The target was a MerR family transcriptional regulator from Clostridium, possibly a single domain of it.

Target sequence: MYTIGQLALILKVSTRTLRHYDDIGLLKPYCINEENGYRYYEQEQISLAKNIMKLKGYGLALEEIKLMGILLKNIMLIIKLDYLI

Starting antibody Fv, numbered sequentially along each chain: VH: EVQLQESGPSLVKPSQTLSLTCSVTGDDQDDGMDSWIRKFPGNKLEYMGYINEDFSSNYHPSLKSRISITRDTSKNQYYLQLNSVTTEDTATYYCASQGNPVWGAGTTVTVSS VL: DIVLTQSPATLSVTPGDSVSLSCRASQSDKFGFHWYQQKSHESPRLLIKYISDLDSGIPSRFSGSGSGTDFTLSINSVETEDFGMYFCQQYYGYIFTFGGGTKLEIK

The two are predicted to dock like this:
């Protein structure tokens, strides 16, 4: 588990950027401590976040990246259901 | 713009505790981890440890048994305690921010009888 | 158990030479890997962040590269202000580690 500061270091972004990604639903913390509100991220989220950075490097807006993620999740869910049935 | 300044004793006796303060002035200090680094008389650097925004700390394994890094946000300060010092702990001590890294000027501490 | 091994320990050159400084990590996930310069009587200065990204204000004669556990700092045409100590640093397993340093000195 990583704090928001540790993840920001790994991803080459500010903690402000990561808070923004949480606010718009692009990258949500794995958990939030109920007593103090601190955000924590898991190691598996690093790959997702790096893909977000790569897409930004290609010139995609954050809203476009979020929409692609939503569409891809919905497509993968449909494929999983068809495969299991 | 953020500025960091180390303060504390320049001379400490062996077996005592070295206590240093980093005072932070200027803009928002919450962008990163707050750390202590030291430079030995051989021009070797050691990253001693850091404190996270949630007040948890991570220490270099060689120091873990005798180091403590703490923070007081109401004073804009964070602290180093190094217990049971020896002459091997003689060094220049730096505090540093991990955001757009900002370093203090350093303070030289001599451990001697 | 993270060790960063820098080589050579000392590198003697004439201004105008091009040089490469080596840093080998015992383990790496290539996350936070940086290069610092420290001149006499100064605090360390960040040169290159995240393997290859020059920090703001750093001359373009500096470059960084890396693959696996092997990382290189290159200086194209060394200038007199470049002499001093160079340190690699890695963030791995929640711990920052410095290498032992390379001294770049005038021949």
């Amino acid at each position: 588990m990583y704090t928001i500061g540790q993840l920001a270091l790994i991803l080459k972004v500010s903690t402000r950027t990561l808070r923004h990604y949480d606010d718009i639903g692009l990258l949500k913390p794995y958990c939030i401590n109920e007593e103090n509100g601190y955000r924590y991220y898991e190691q598996e989220q690093i790959s997702l976040a790096k893909n977000i950075m790569k897409l930004k490097g290609y010139g995609l807006a954050l809203e476009e990246i979020k929409l692609m993620g939503i569409l891809l999740k919905n497509i993968m869910l449909i494929i999983k259901l068809d495969y299991l049935i | 713009e953020v500025q960091l300044q180390e303060s504390g004793p320049s001379l400490v006796k062996p077996s005592q505790t070295l206590s240093l303060t980093c005072s932070v002035t200027g803009d928002d200090q919450d962008d990163g981890m707050d750390s202590w680094i030291r430079k030995f008389p051989g021009n070797k650097l050691e990253y001693m440890g850091y404190i996270n925004e949630d007040f948890s700390s991570n220490y270099h394994p060689s120091l873990k048994s005798r180091i403590s890094i703490t923070r007081d946000t109401s004073k804009n300060q964070y602290y180093l305690q190094l217990n049971s010092v020896t002459t091997e702990d003689t060094a220049t001590y730096y505090c540093a921010s991990q955001g757009n890294p900002v370093w203090g000027a350093g303070t030289t501490v001599t451990v001697s009888s | 158990d993270i060790v960063l091994t820098q080589s050579p320990a000392t590198l003697s050159v004439t201004p105008g030479d091009s040089v490469s400084l080596s840093c080998r990590a015992s383990q790496s996930d290539k996350f936070g890997f940086h290069w610092y310069q420290q001149k006499s009587h100064e605090s360390p200065r960040l040169l290159i962040k995240y393997i290859s990204d020059l920090d703001s204000g750093i001359p373009s004669r500096f470059s960084g590269s890396g693959s696996g556990t092997d990382f290189t700092l290159s200086i194209n045409s060394v200038e007199t202000e470049d002499f001093g100590m160079y340190f690699c640093q890695q963030y791995y397993g929640y711990i920052f580690t410095f290498g032992g340093g390379t001294k770049l000195e005038i021949k």

All structures and outcomes were computed, with each verdict resting on a predicted interface score and none on an experiment.

## Step 1: Light-chain 50

The mutation Y to E at light-chain position 50, in CDR-L2, was strongly favored by the calculation and gave the current lead. The tyrosine had lain against target L9 and K12, hydrogen bonding to the L9 backbone. In a shifted pose, the glutamate rested on target L11 and K50, and its backbone hydrogen bonded to target K54. Heavy-chain Y50 gained contact with target L9, while light-chain F31 lost target K50. An acid plausibly suited the nearby lysines, although E50 formed no salt bridge.

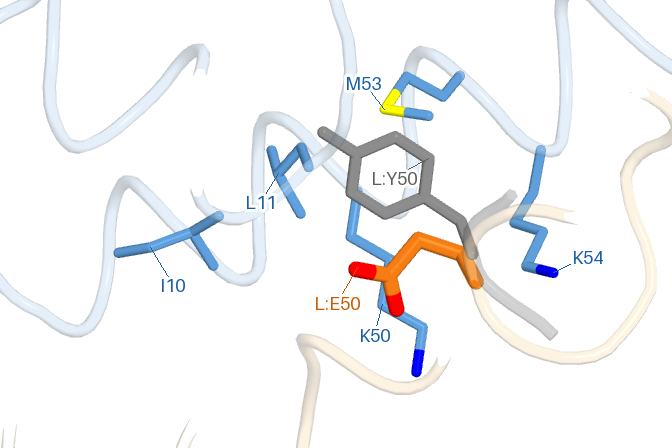
Light-chain Y to E at position 50 near target L11, K50 and K54, with the old binder overlaid on the new pose (old side chain gray, new orange, target blue). Dashes in these pictures mark polar contacts in a single prediction; the text follows the consensus of the predictions, so the two can differ.

## Step 2: Heavy-chain 54 and 100

Two heavy-chain mutations, D to W at position 54 and N to F at position 100, were together predicted to be severely damaging. D54, in CDR-H2, had contacted target Y38 and hydrogen bonded to target Y40, whereas N100, in CDR-H3, had only grazed target K12 and V13. The variant could not be placed reliably, and the two mutations' effects were inseparable.

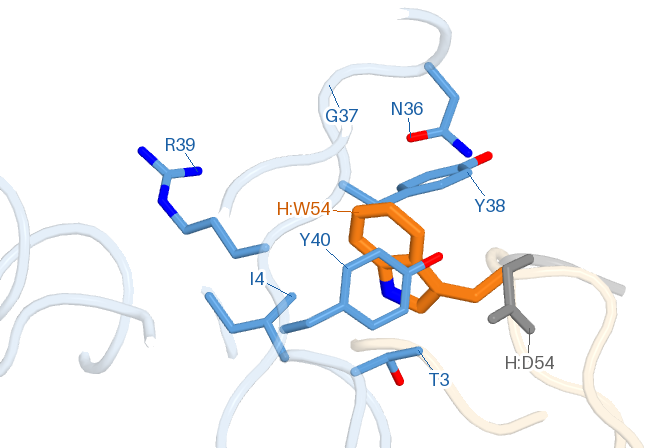
Heavy-chain D to W at position 54, overlaid on the lead's pose near target Y38 and Y40.

## Step 3: Light-chain 94

Y to H at light-chain position 94, in CDR-L3, was predicted to be tolerated, scoring about level with the current lead, and was not kept. Both rings lay against target Y2, suggesting that either could supply this contact.

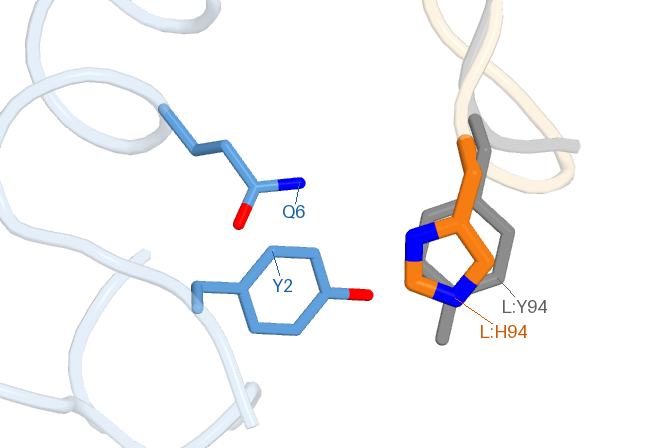
Light-chain Y to H at position 94, beside target Y2 and Q6.

## Step 4: Heavy-chain 54

By the score, D to M at heavy-chain position 54 was far inferior to the current lead. No dependable complex emerged. Methionine lacks the carboxylate suited to hydrogen bonding with target Y40, which may have contributed.

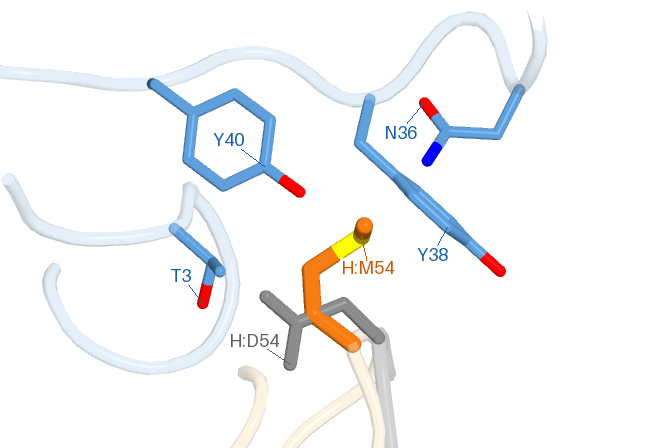
Heavy-chain D to M at position 54, overlaid on the lead's pose near target Y38 and Y40.

## Step 5: Heavy-chain 54

The calculation also strongly disfavored D to E at heavy-chain position 54, leaving the binding mode uncertain. Glutamate preserved the charge but added a methylene group. Together with the methionine result, this suggested that the site beside target Y38 and Y40 needed aspartate's short reach.

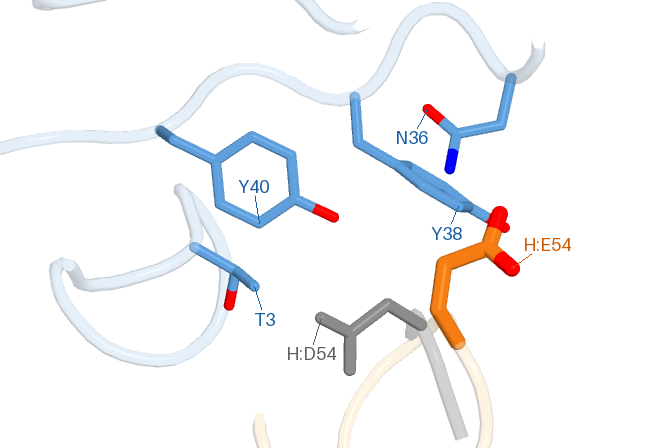
Heavy-chain D to E at position 54, overlaid on the lead's pose near target Y38 and Y40.

## Step 6: Light-chain 49 and 51

In the light chain, K to N at framework position 49 and I to L at CDR-L2 position 51 were jointly far inferior by the score. N49 still touched target K12, but the hydrogen bond moved from the backbone of K12 to that of L11. Neither residue at position 51 made a lasting target contact. Light-chain H34 lost its packing on target L11, and light-chain S52 and D53 lost contacts with target K54. Either mutation might have disturbed these neighbors.

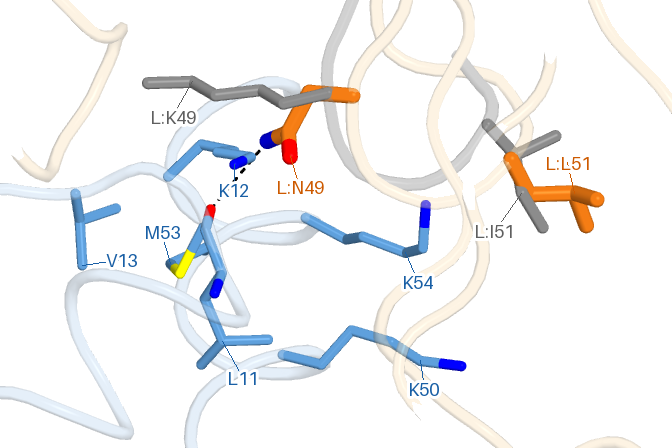
Light-chain K to N at position 49 and I to L at position 51, with target L11, K12 and K54.

## Step 7: Heavy-chain 33 and 99

The heavy-chain pair M to S at position 33 and G to Y at position 99 was predicted to be advantageous, and both mutations entered the current lead. In CDR-H1, methionine's packing against target G5 and L9 gave way to serine's hydrogen bonds with the backbone of target G5 and Q6. In CDR-H3, glycine had merely brushed the target, whereas tyrosine settled against target A8, K12, V13 and S14. A small hydroxyl near the helix backbone and a ring filling spare space were both plausible gains, but neither was tested alone.

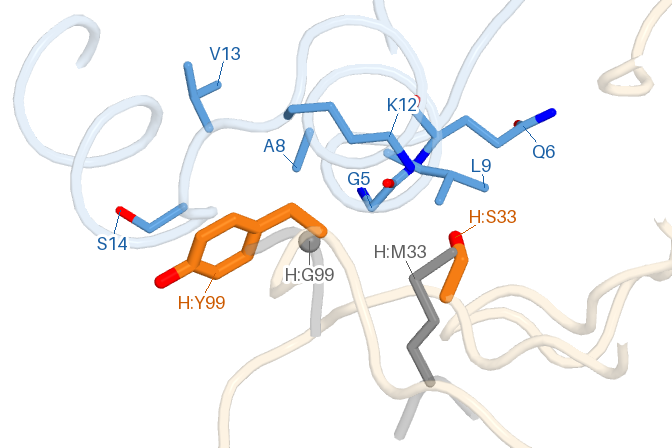
Heavy-chain M to S at position 33 and G to Y at position 99, with target G5, Q6, A8 and K12 to S14.

## Step 8: Heavy-chain 53

E to D at heavy-chain position 53, in CDR-H2, was disfavored by the calculation. Aspartate retained hydrogen bonds to target T3, the G5 backbone and, through its own backbone, target Y38. It lost the bond to the target I4 backbone and the packing against Y38, and light-chain D53 no longer packed against target K54. Glutamate's extra length probably let it better reach the start of this helix, where free backbone amides attract carboxylates.

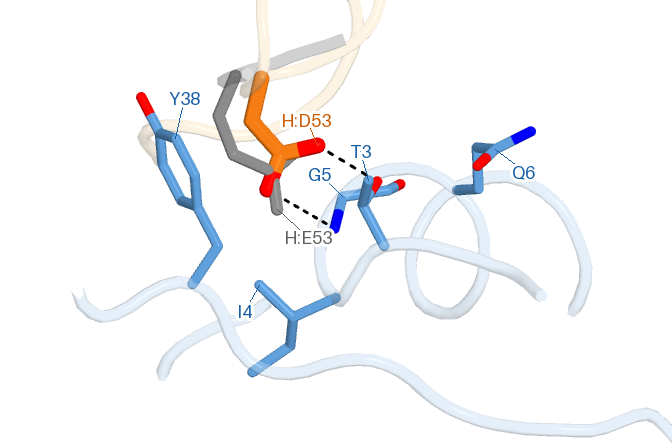
Heavy-chain E to D at position 53, with target T3, I4, G5 and Y38.

## Step 9: Light-chain 53

D to N at light-chain position 53, in CDR-L2, was predicted to be highly damaging. The aspartate had formed a salt bridge with target K54, and its neutral counterpart yielded no trustworthy complex. Because the two are similar in size, lost charge was the likely cause.

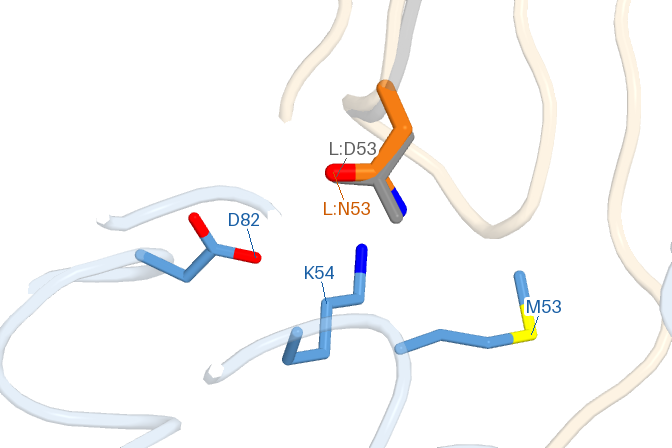
Light-chain D to N at position 53, overlaid on the lead's pose near target K54.

## Step 10: Heavy-chain 31 and 33

Combining D to H at position 31 with S to R at position 33, both in heavy-chain CDR-H1, was strongly disfavored by the calculation. D31 had hydrogen bonded to target T15 and paired with target R19, while S33 had engaged the target backbone at G5 and Q6. The variant's placement was unresolved. Losing the salt bridge, crowding the helix with arginine, or both could have been responsible.

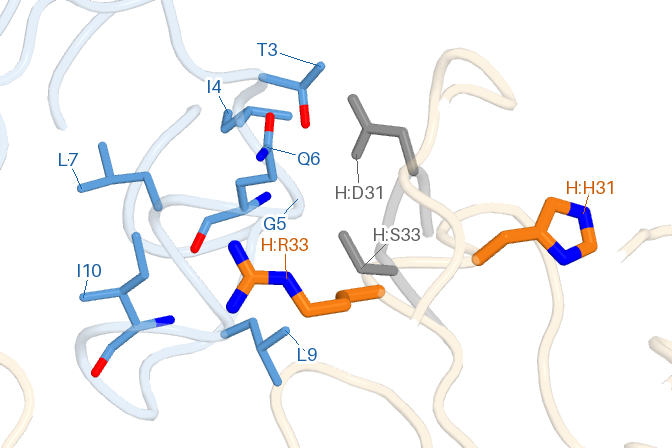
Heavy-chain D to H at position 31 and S to R at position 33, overlaid on the lead's pose with target T3 to L7.

## Step 11: Light-chain 50

E to L at light-chain position 50 was markedly inferior by the score, with no reliable docking. Leucine might have matched target L11, but offered no charge to complement the neighboring target K50 and K54.

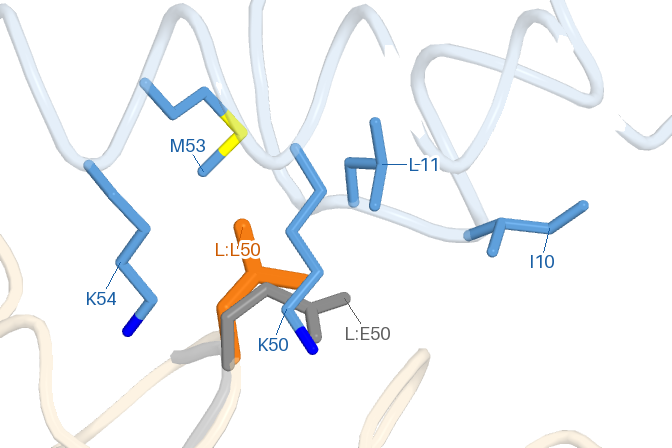
Light-chain E to L at position 50, overlaid on the lead's pose near target L11, K50 and K54.

## Step 12: Light-chain 91

The calculation heavily disfavored Y to M at light-chain position 91, in CDR-L3. Tyrosine had rested on target I10, and methionine left the complex ill defined. A rigid ring may have mattered more than hydrophobicity alone, though this contact hardly explained so large a drop.

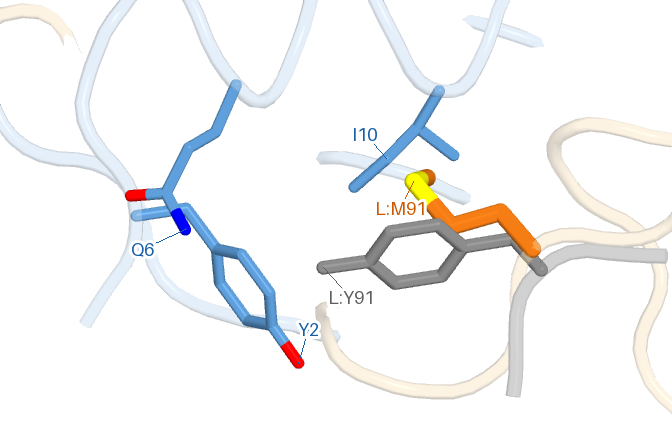
Light-chain Y to M at position 91, overlaid on the lead's pose near target I10.

## Step 13: Light-chain 31

F to K at light-chain position 31, in CDR-L1, was predicted to be very damaging. Phenylalanine had covered target I10, Q43 and I46, whereas the lysine variant found no convincing orientation. A charged side chain was presumably ill suited to this largely nonpolar patch.

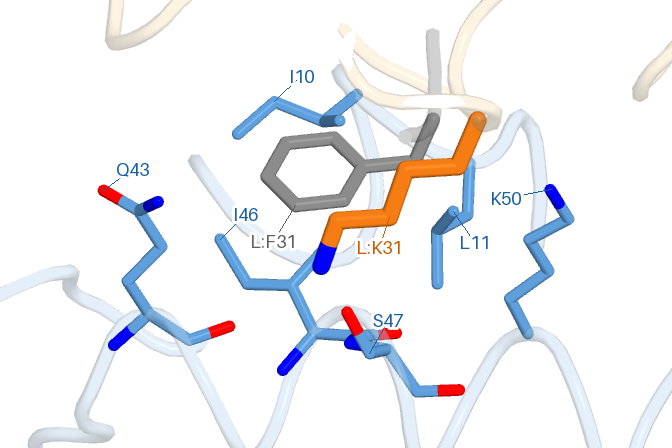
Light-chain F to K at position 31, overlaid on the lead's pose near target I10, Q43 and I46.

## Step 14: Heavy-chain 33 and 99

Made together, the heavy-chain mutations S to E at position 33 and Y to S at position 99 were far inferior by the score. No credible arrangement was obtained. Glutamate may have been too large beside target G5 and Q6, and serine too small to cover target A8 and K12 to S14, but their shares remained unknown.

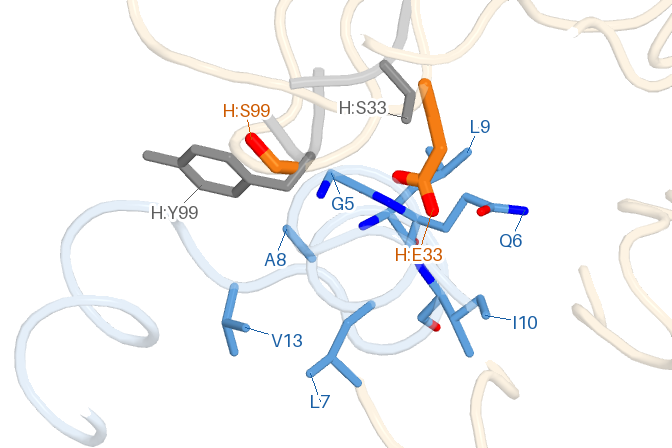
Heavy-chain S to E at position 33 and Y to S at position 99, overlaid on the lead's pose near target G5, Q6, A8 and V13.

## Step 15: Light-chain 50

E to F at light-chain position 50 was sharply disfavored by the calculation, and the complex could not be modelled with assurance. Tyrosine, leucine and phenylalanine thus all trailed glutamate, consistent with a preference for negative charge near target K50 and K54.

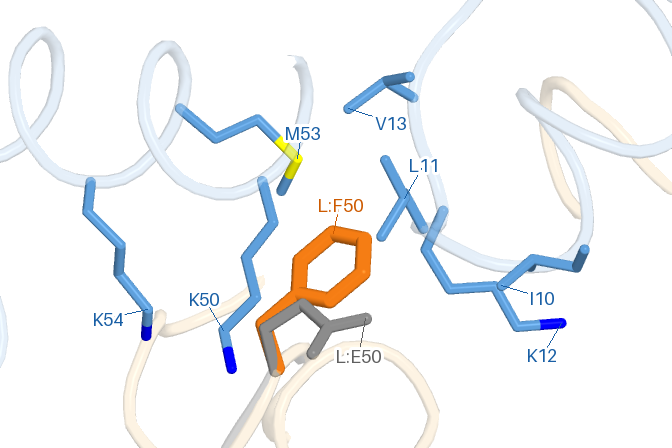
Light-chain E to F at position 50, overlaid on the lead's pose near target L11, K50 and K54.

## What the predictions favored

The best design carried light-chain E50 and heavy-chain S33 and Y99. It was far superior to the start by the score, and its interface was predicted with confidence.

Final sequence: VH: EVQLQESGPSLVKPSQTLSLTCSVTGDDQDDGSDSWIRKFPGNKLEYMGYINEDFSSNYHPSLKSRISITRDTSKNQYYLQLNSVTTEDTATYYCASQYNPVWGAGTTVTVSS VL: DIVLTQSPATLSVTPGDSVSLSCRASQSDKFGFHWYQQKSHESPRLLIKEISDLDSGIPSRFSGSGSGTDFTLSINSVETEDFGMYFCQQYYGYIFTFGGGTKLEIK

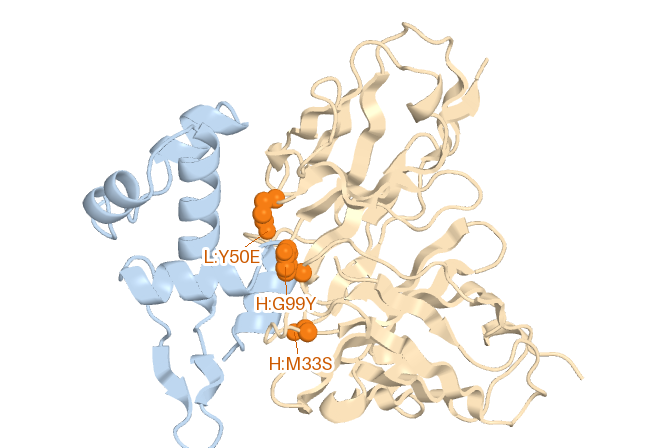
The final complex, with the target pale blue, the binder pale orange and the mutated side chains as orange spheres.

The predictions favored acids at the edges of the interface. Light-chain E50 and D53 faced target K50 and K54. Heavy-chain E53 reached target T3 to G5, and heavy-chain D54 met target Y40, each preferring its own side-chain length. Heavy-chain D31 paired with target R19, although it was never varied alone.

Aromatic rings were favored around the target's first helix, with light-chain F31 and Y91 on target I10. Heavy-chain Y99 over target A8 and K12 to S14 was supported only jointly with the small, polar heavy-chain S33. Light-chain position 94 accepted tyrosine or histidine.

The calculation argued against neutralizing the CDR-L2 acids, resizing the CDR-H2 acids, replacing the rings on target I10 with flexible side chains and, less certainly, placing long charged residues at heavy-chain position 33.